# Fitting a helical minibinder to a DUF2441 protein

The chemical problem at this site is how to cover an uneven mixture of aromatic rings, aliphatic side chains and polar groups, many of them on loops. Burying nonpolar surface generally pays, but any polar group buried along with it gives up water and needs a new partner. The target is a DUF2441 domain-containing protein from an unclassified Bradyrhizobium, and the binder is a 65-residue miniprotein.

Target sequence: MVGDVVQDWNGNSLMLRPGSYWHLTPAVGGLIRNNARAGKGVVYSVSAIAAQPGLSQAFTPYAAGAIGQPKEILWEQVRAQSYPALPSRLKSLYCFETKEIAERAAREWFGNEVRIPLELRIGTAAIMHRCDAKLLEAPESDWKQSAERYWKGEMTAKPVPETIVHGPVYFPGWEQFPIGF

Starting binder: SPKKHLLMLLRQLLFQNIAAAELMRKKGGKQGKKIEALSLRKVAETKAMIKKAEKEIEEDEAAQQ

The two are predicted to dock like this:
């Protein structure tokens, strides 16, 4: 059975995949909650915004922080060459398939920053790639092979599955999100 | 409406560019200042696109009356 249907800001139907995913957002403020409020719950990944004429140079705060990082350069080179239909890490929306995985990632990746898991639903029109973030922890000598495994969707023995998304998502509860930055 | 769709995408992009500028301002340094400047240029460009899109929608709606 197809999942739920919501209306975007234009009144157009957005069909949702079954199941919830979880995005880590700062506890105070936060870009994603502001965008969800403005879009009546519907948010597009930057990769989807970049598909619009004249917007190909759109980028995320994550990409801004990743500029010049050799690991991210290599991962994007492997994607562009061998997996061009998959979304770029630099422009994707990130989420986790369970709240528990998101909470583990928050503790392991953000340390003392308070990040909270925010429930979202993924549009049926979105492209999703489930991958193991553990592969990003590989030593530099293994980066090429680990990048290939990442883009193939391979999982290590103790994975941290993450999902990167190109396209629309929906944030239930958006009406209660704070207004403004 | 394709123009209203674009307008909302531009508004979402505006917040992305503002957040990128703030992140790079806090990071600082040579690289941070460079990327902050890039992000602020994107903020200005996106605001101009939003203004143009808003005007075009307003003109279309006026013409339909």
């Amino acid at each position: 059975m197809v999942g739920d249907v919501v209306q975007d800001w234009n009144g157009n139907s957005l069909m949702l995949r079954p199941g919830s995913y979880w995005h880590l957002t700062p506890a105070v403020g936060g870009l994603i909650r502001n965008n969800a409020r403005a879009g009546k719950g519907v948010v597009y990944s930057v990769s989807a915004i970049a598909a619009q004429p004249g917007l190909s140079q759109a980028f995320t705060p994550y990409a801004a922080g990743a500029i010049g990082q050799p690991k991210e350069i290599l991962w994007e080179q492997v994607r562009a060459q061998s997996y061009p239909a998959l979304p770029s890490r630099l422009k994707s929306l990130y989420c986790f398939e369970t709240k528990e995985i998101a909470e583990r990632a928050a503790r392991e990746w953000f340390g003392n920053e308070v990040r909270i898991p925010l429930e979202l639903r993924i549009g049926t029109a979105a492209i999703m790639h489930r991958c193991d973030a553990k592969l990003l922890e590989a030593p530099e000598s293994d980066w090429k092979q680990s990048a290939e495994r990442y883009w193939k969707g391979e999982m290590t023995a103790k994975p941290v599955p993450e999902t990167i998304v190109h396209g629309p998502v929906y944030f239930p509860g958006w009406e209660q999100f704070p207004i403004g930055f | 409406s394709p123009k209203k769709h674009l307008l909302m995408l531009l508004r979402q992009l505006l917040f992305q560019n503002i957040a990128a500028a703030e992140l790079m301002r806090k990071k600082g340094g040579k690289q941070g200042k460079k990327i902050e400047a890039l992000s602020l240029r994107k903020v200005a460009e996106t605001k101009a696109m939003i203004k143009k899109a808003e005007k075009e929608i307003e003109e279309d709606e006026a013409a339909q009356q």

Binder helix 1 supplies most of the starting interface, running from target W9 and Y44, past N35, to P61 and A64. Helix 2 adds contacts with target L55, F59, A64 and I67.

All structures and outcomes here are computed rather than measured, so real binding may differ. Each mutant is compared with the parent sequence, meaning the best design up to that point.

## 1. M49K

M49K, in binder helix 2, is predicted to be beneficial. The methionine rests against target L55. Lysine keeps that contact and adds a hydrogen bond to the backbone of target G54, so its hydrocarbon stem and polar tip probably suit this loop. Elsewhere, binder K42 gains target F59 and binder F15 loses target F181. M49K is carried forward.

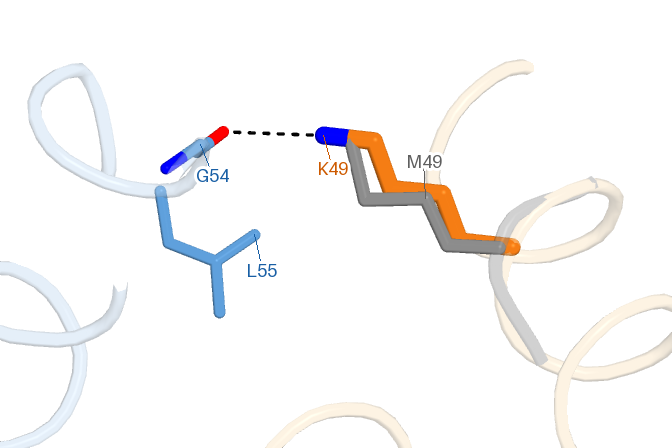
M49K beside target G54 and L55, with the old side chain in gray, the new one in orange and target residues in blue. The close-ups each come from a single predicted structure, whose polar contacts are dashed; the description keeps to bonds found in a majority of the models.

## 2. L9E and F15W

With L9E and F15W in helix 1, the mutant ranks far worse and is dropped. In the parent sequence, binder L9 lies among target W9, Y44, I49 and Q52, while binder F15 covers target N34 and N35. The mutant cannot be placed reliably, so its contacts are unknown. A charge in largely nonpolar surroundings or an oversized ring could each be responsible.

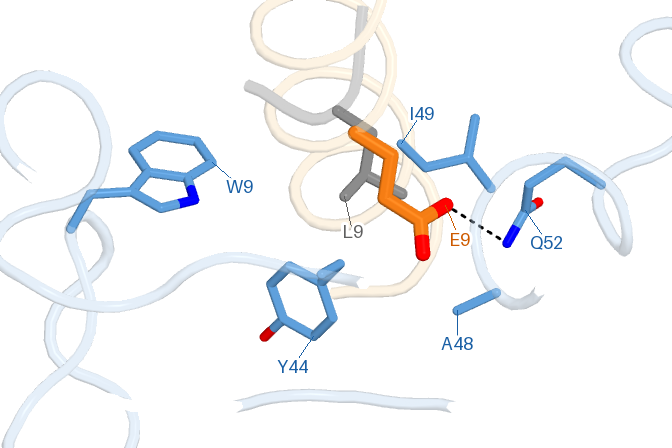
L9E with target W9, Y44, I49 and Q52.

## 3. A20L

The calculation strongly disfavors A20L. This helix 1 alanine sits against target F59 and P61, and with leucine there the model finds no dependable binding arrangement. The likely explanation is that the helix approaches the target too closely to fit much more than a methyl group. Alanine stays.

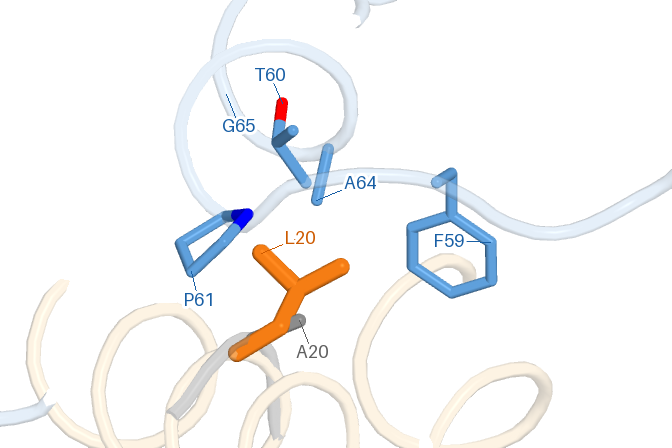
A20L laid onto the earlier design's pose, near target F59, P61 and A64.

## 4. N17Y and K47I

Together, N17Y and K47I rank better, and both enter the parent sequence. On helix 1, N17 only grazes target F59, whereas tyrosine settles against it. Binder Q16 also gains target P61, and binder L38 gains target F59. Position 47, on helix 2, has no lasting target contact with either side chain. Pairing aromatic rings is therefore the more plausible source of the gain, although neither mutation is tested alone.

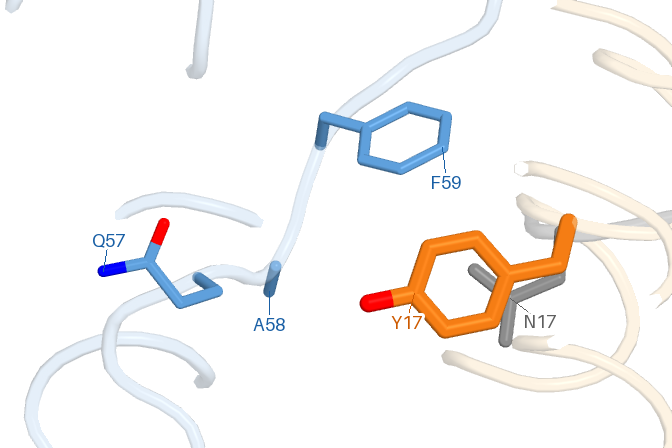
N17Y next to target Q57, A58 and F59.

## 5. R11K

R11K is predicted to be neutral. Both side chains merely brush target N35 from helix 1, and both are positively charged, so little changes chemically. A new contact between binder Q12 and target V43 brings no evident advantage, and the arginine is retained.

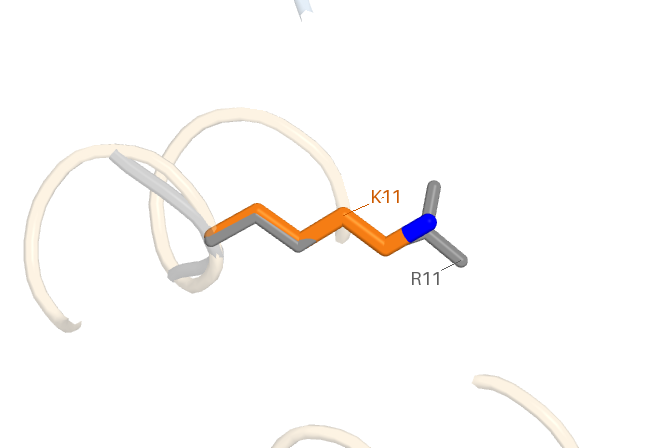
R11K, with no target residue close enough to be drawn.

## 6. F15L and M24A

The helix 1 pair F15L and M24A is disfavored by the calculation and is not kept. Binder F15 now spans target L31, N34, N35 and F181, but leucine reaches only the asparagines. Trimming binder M24 gives up target A64 and G65. Binder Q12 also loses its backbone hydrogen bond to target N35, and binder I35 loses target I67. Reduced nonpolar coverage is a reasonable explanation, though the cost cannot be divided between the mutations.

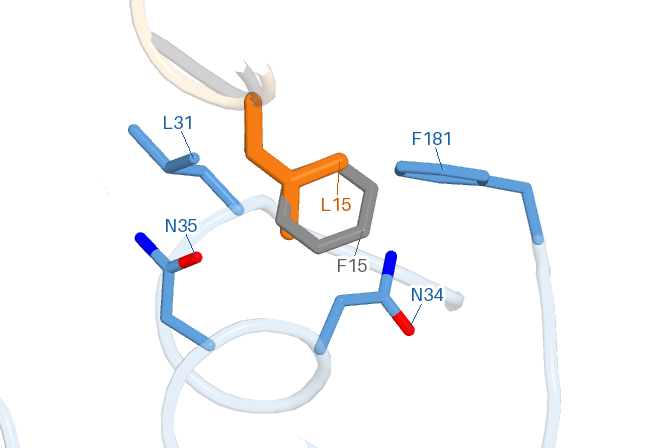
F15L with target L31, N34, N35 and F181.

## 7. Q16E and Y17M

Combining Q16E with Y17M is predicted to be strongly deleterious. In the middle of helix 1, glutamate keeps the glutamine's contacts with target L31 and V46 but loses P61. Methionine still meets target F59, though binder K42 no longer does, and the backbone hydrogen bond from binder Q12 to target N35 disappears. Placing a charge against aliphatic groups may be costly, as may removing the aromatic partner of target F59. The parent sequence stands.

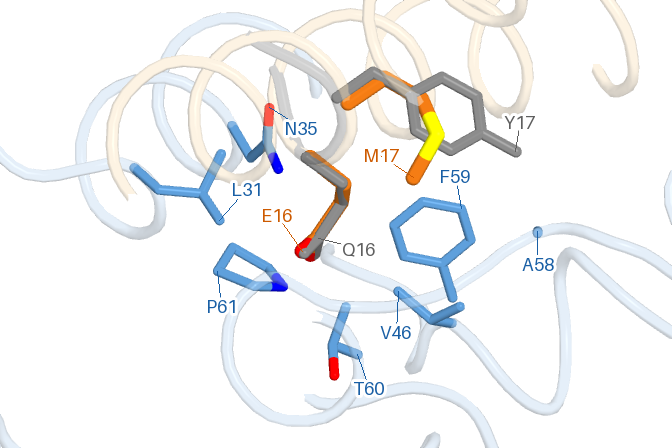
Q16E and Y17M among target L31, V46, F59 and P61.

## 8. Q16Y and A19E

Q16Y with A19E is favored by the calculation, and both are carried forward. Binder Y16 keeps target V46 and P61, trades L31 for I49, and hydrogen bonds to the backbone of target Y44. A turn along helix 1, A19 hardly reaches target P61, whereas glutamate lies against target G30, L31 and P61 and hydrogen bonds to the L31 backbone.

Each new side chain thus covers surface while satisfying a main-chain polar group, which may explain their joint benefit. Elsewhere, binder L9, Q12 and F15 gain target W9, V43 and A38 respectively, while binder L23 loses target P61.

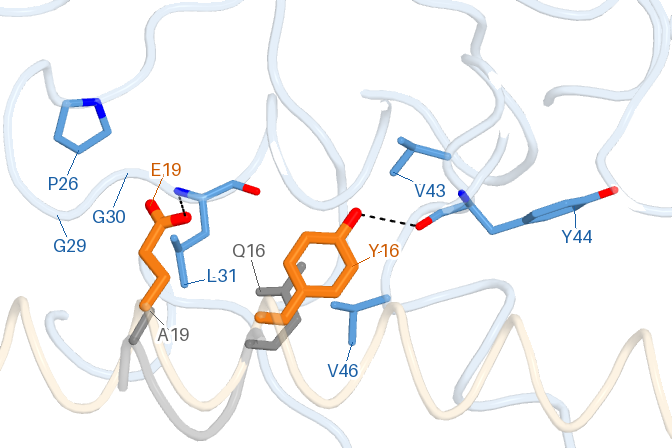
Q16Y and A19E with target G30, L31, Y44 and V46.

## 9. Q31I

The Q31I mutant ranks about the same and is not adopted. Glutamine at this helix 2 position hydrogen bonds to the backbone of target I67, while isoleucine makes no persistent contact. Binder L23 regains target P61. The hydrogen bond appears dispensable, perhaps because water can replace it.

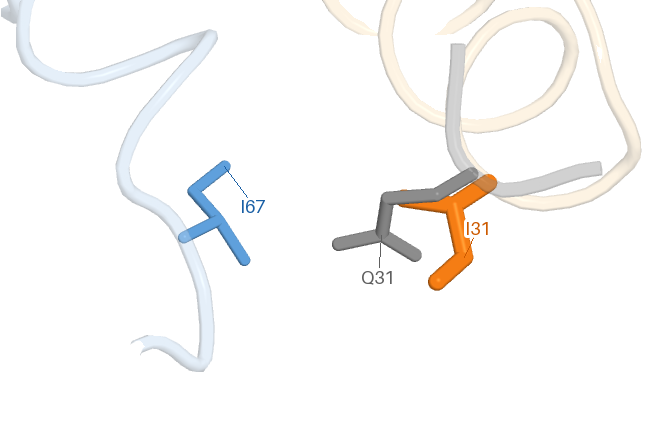
Q31I near target I67.

## 10. E22I

The calculation is indifferent to E22I in helix 1. Isoleucine turns a glancing contact with target G29 into a fuller one, and binder K26 forms a salt bridge with target E113. These additions do not translate into a better ranking, and the contacts alone do not say why. Binder E22 stays.

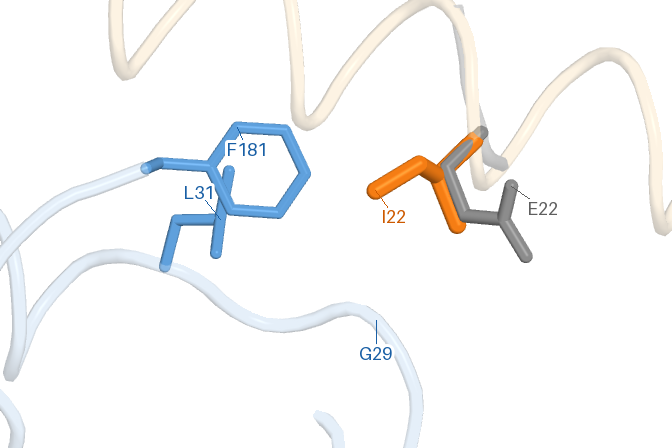
E22I beside target G29, L31 and F181.

## 11. L6H and L9G

L6H plus L9G is predicted to be neutral, leaving the parent sequence unchanged. Early in helix 1, histidine preserves the contact of L6 with target Q52 and adds a hydrogen bond to it. Glycine gives up target W9 and Y44 and only skims I49 and Q52. Binder H5 loses target W9 and binder K49 loses target L55, while binder Y17 gains target A58.

Replacing a well-nested leucine with a poor helix former would usually hurt. The new contacts may compensate, or binder L9 may matter less than it appears to.

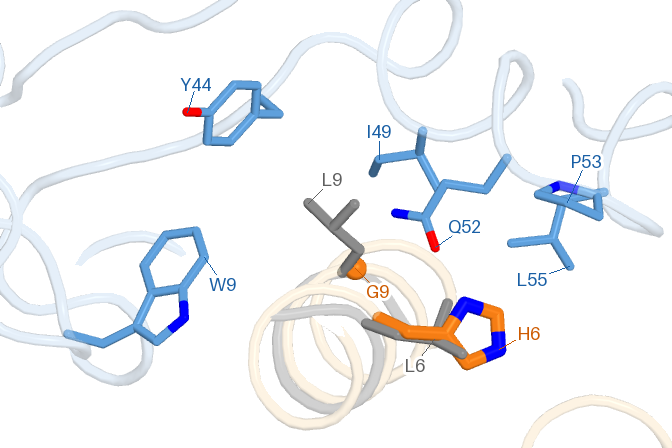
L9G and L6H with target W9, Y44, I49 and Q52.

## 12. F15Y and E19D

F15Y and E19D together leave the ranking essentially unchanged, and neither is kept. Tyrosine touches the same target residues as phenylalanine: L31, N34, N35, A38 and F181. Aspartate likewise reproduces the glutamate's contacts, including the hydrogen bond to the target L31 backbone, and binder L23 regains target P61. Preserving the ring and the carboxylate seems to be enough.

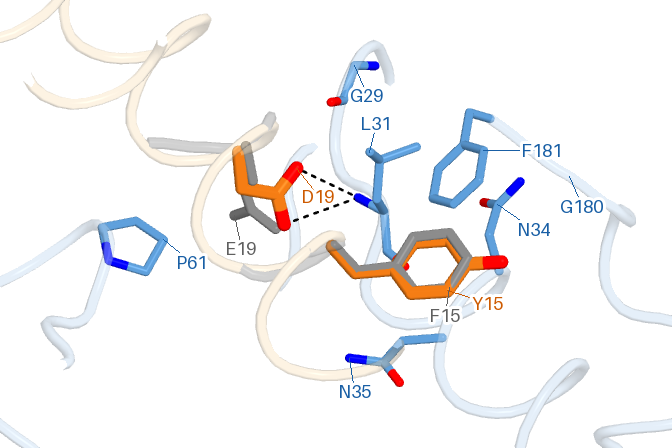
F15Y and E19D among target L31, N34, N35, P61 and F181.

## 13. K4R and I18F

The mutant carrying K4R and I18F is neither favored nor disfavored. At the start of helix 1, either basic residue makes only marginal contact with target W9 and N10. Binder I18 touches target L31 and F181, while phenylalanine holds only F181. The larger ring offers no apparent advantage, and the parent sequence is retained.

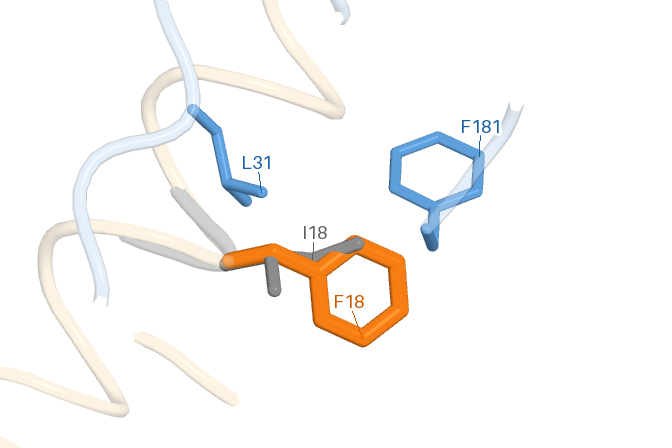
I18F next to target L31 and F181.

## 14. E19W

E19W ranks worse, so the glutamate stays. Tryptophan keeps target G30, L31 and P61 and extends to P26 and F181, but forfeits the hydrogen bond to the L31 backbone. Other binder contacts shift too: F15 loses target L31 and A38, Y16 gains target L31, and Q12 exchanges its contact with target V43 for a hydrogen bond to the target N35 backbone. The result suggests that extra nonpolar surface cannot replace a hydrogen bond acceptor here.

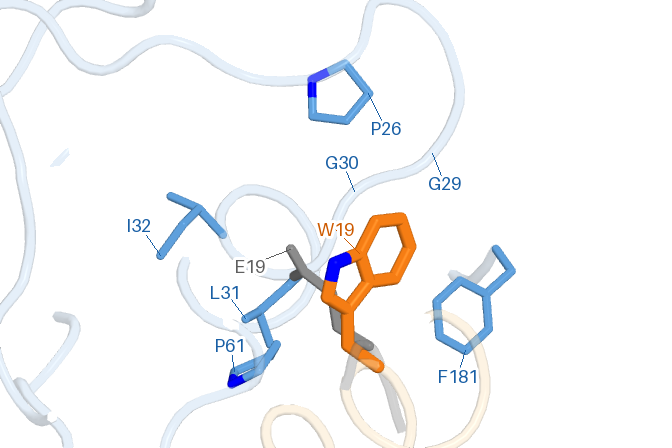
E19W with target P26, G30, L31, P61 and F181.

## 15. H5F

A neutral effect is predicted for H5F. Near the start of helix 1, histidine and phenylalanine both lie against target W9 and Y44. A flat ring of either polarity apparently serves, and the histidine remains.

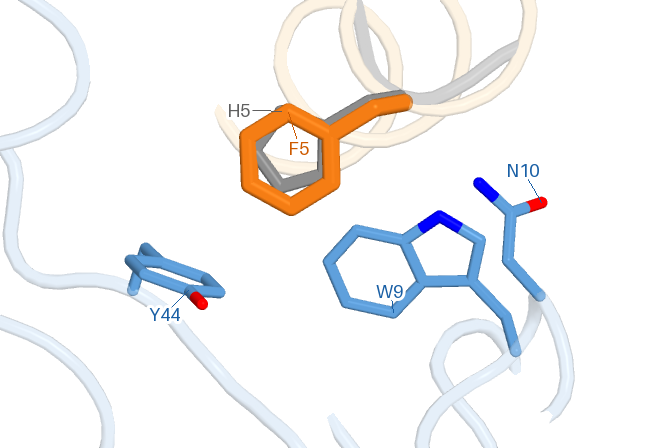
H5F beside target W9, N10 and Y44.

## 16. Q12F and I18V

Q12F with I18V is predicted to be deleterious and is discarded. From helix 1, the Q12 side chain hydrogen bonds to the backbones of target V42 and Y44. Phenylalanine contacts target W9, N35, G39, V43 and Y44 and retains the backbone hydrogen bond to N35, but cannot replace the amide's bonds. Valine at binder position 18 keeps target L31 and loses F181, and binder L9, F15 and E19 also shed contacts. Stranded backbone polar groups are a plausible cause, although I18V may contribute.

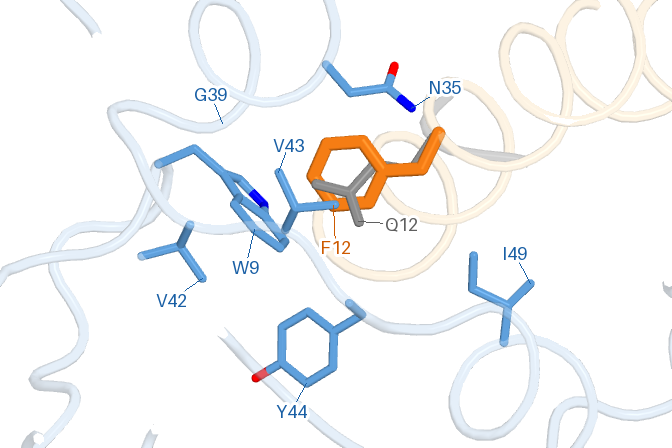
Q12F among target W9, N35, V42, V43 and Y44.

## 17. Y16V and A20W

Y16V and A20W rank far worse as a pair, and neither is kept. Valine retains only target V46, losing I49, P61 and the hydrogen bond to the Y44 backbone. Tryptophan reaches beyond target P61 to Y62, but binder E19 loses target P61, M24 loses target A64 and F15 loses target A38. Bulk at binder position 20 may push the helix away, consistent with A20L, though removing the tyrosine could matter as well.

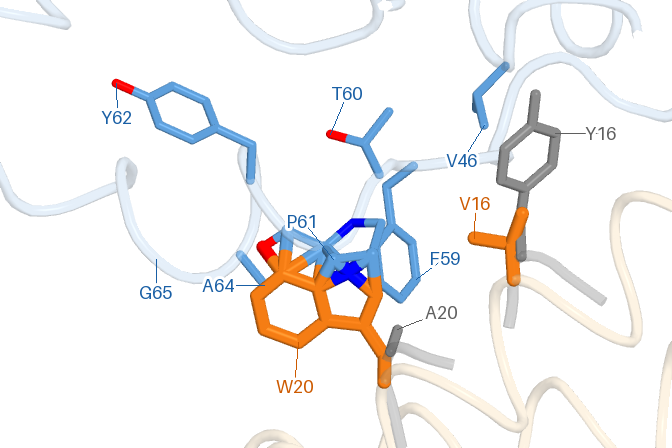
Y16V and A20W with target V46, P61, Y62 and A64.

## 18. K4R and E19L

K4R combined with E19L is strongly disfavored, so the parent sequence stands. Arginine, like lysine, stays at the fringe of target W9 and N10. Leucine keeps target P61 but loses G30, L31 and the backbone hydrogen bond, and binder F15 loses target A38. Since K4R is tolerated alongside I18F, the missing carboxylate is the likelier cause, in line with the E19D and E19W mutants.

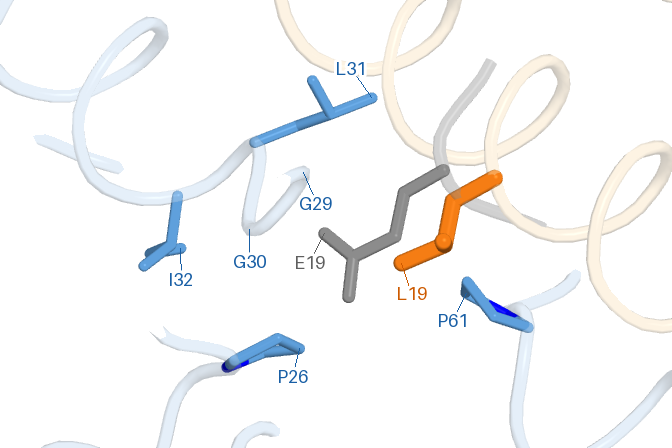
E19L near target G30, L31 and P61.

## What this target wants from a binder

The best design is mutant 8, which carries Q16Y, N17Y, A19E, K47I and M49K. It ranks far better than the start, and its interface is predicted with confidence.

Final binder: SPKKHLLMLLRQLLFYYIEAAELMRKKGGKQGKKIEALSLRKVAETIAKIKKAEKEIEEDEAAQQ

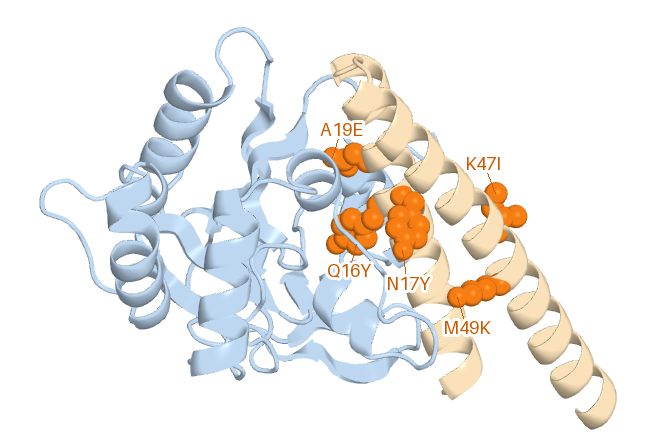
The final complex, with the target in pale blue, the binder in pale orange and side chains that differ from the start as orange spheres.

The predictions favor side chains that cover nonpolar surface while hydrogen bonding to the target's backbone. The clearest case is an acidic residue at binder position 19, facing target L31. Binder Q12 follows the same pattern with target V42 and Y44, Y16 with target Y44, and K49 with target G54, although the evidence for positions 12 and 16 comes from paired mutations.

Around these anchors, the favored designs have phenylalanine or tyrosine at binder position 15, tyrosine at 17 against target F59, methionine at 24 against target A64, and a small alanine at 20 against target P61. Binder positions 4, 5, 11, 22 and 31 tolerate the substitutions tried.

The calculations argue against bulk at binder position 20 and hydrophobic replacements for E19. Less certainly, they also disfavor acidic residues at binder positions 9 and 16, and exchanging the Q12 amide for a ring that cannot hydrogen bond to the target's backbone.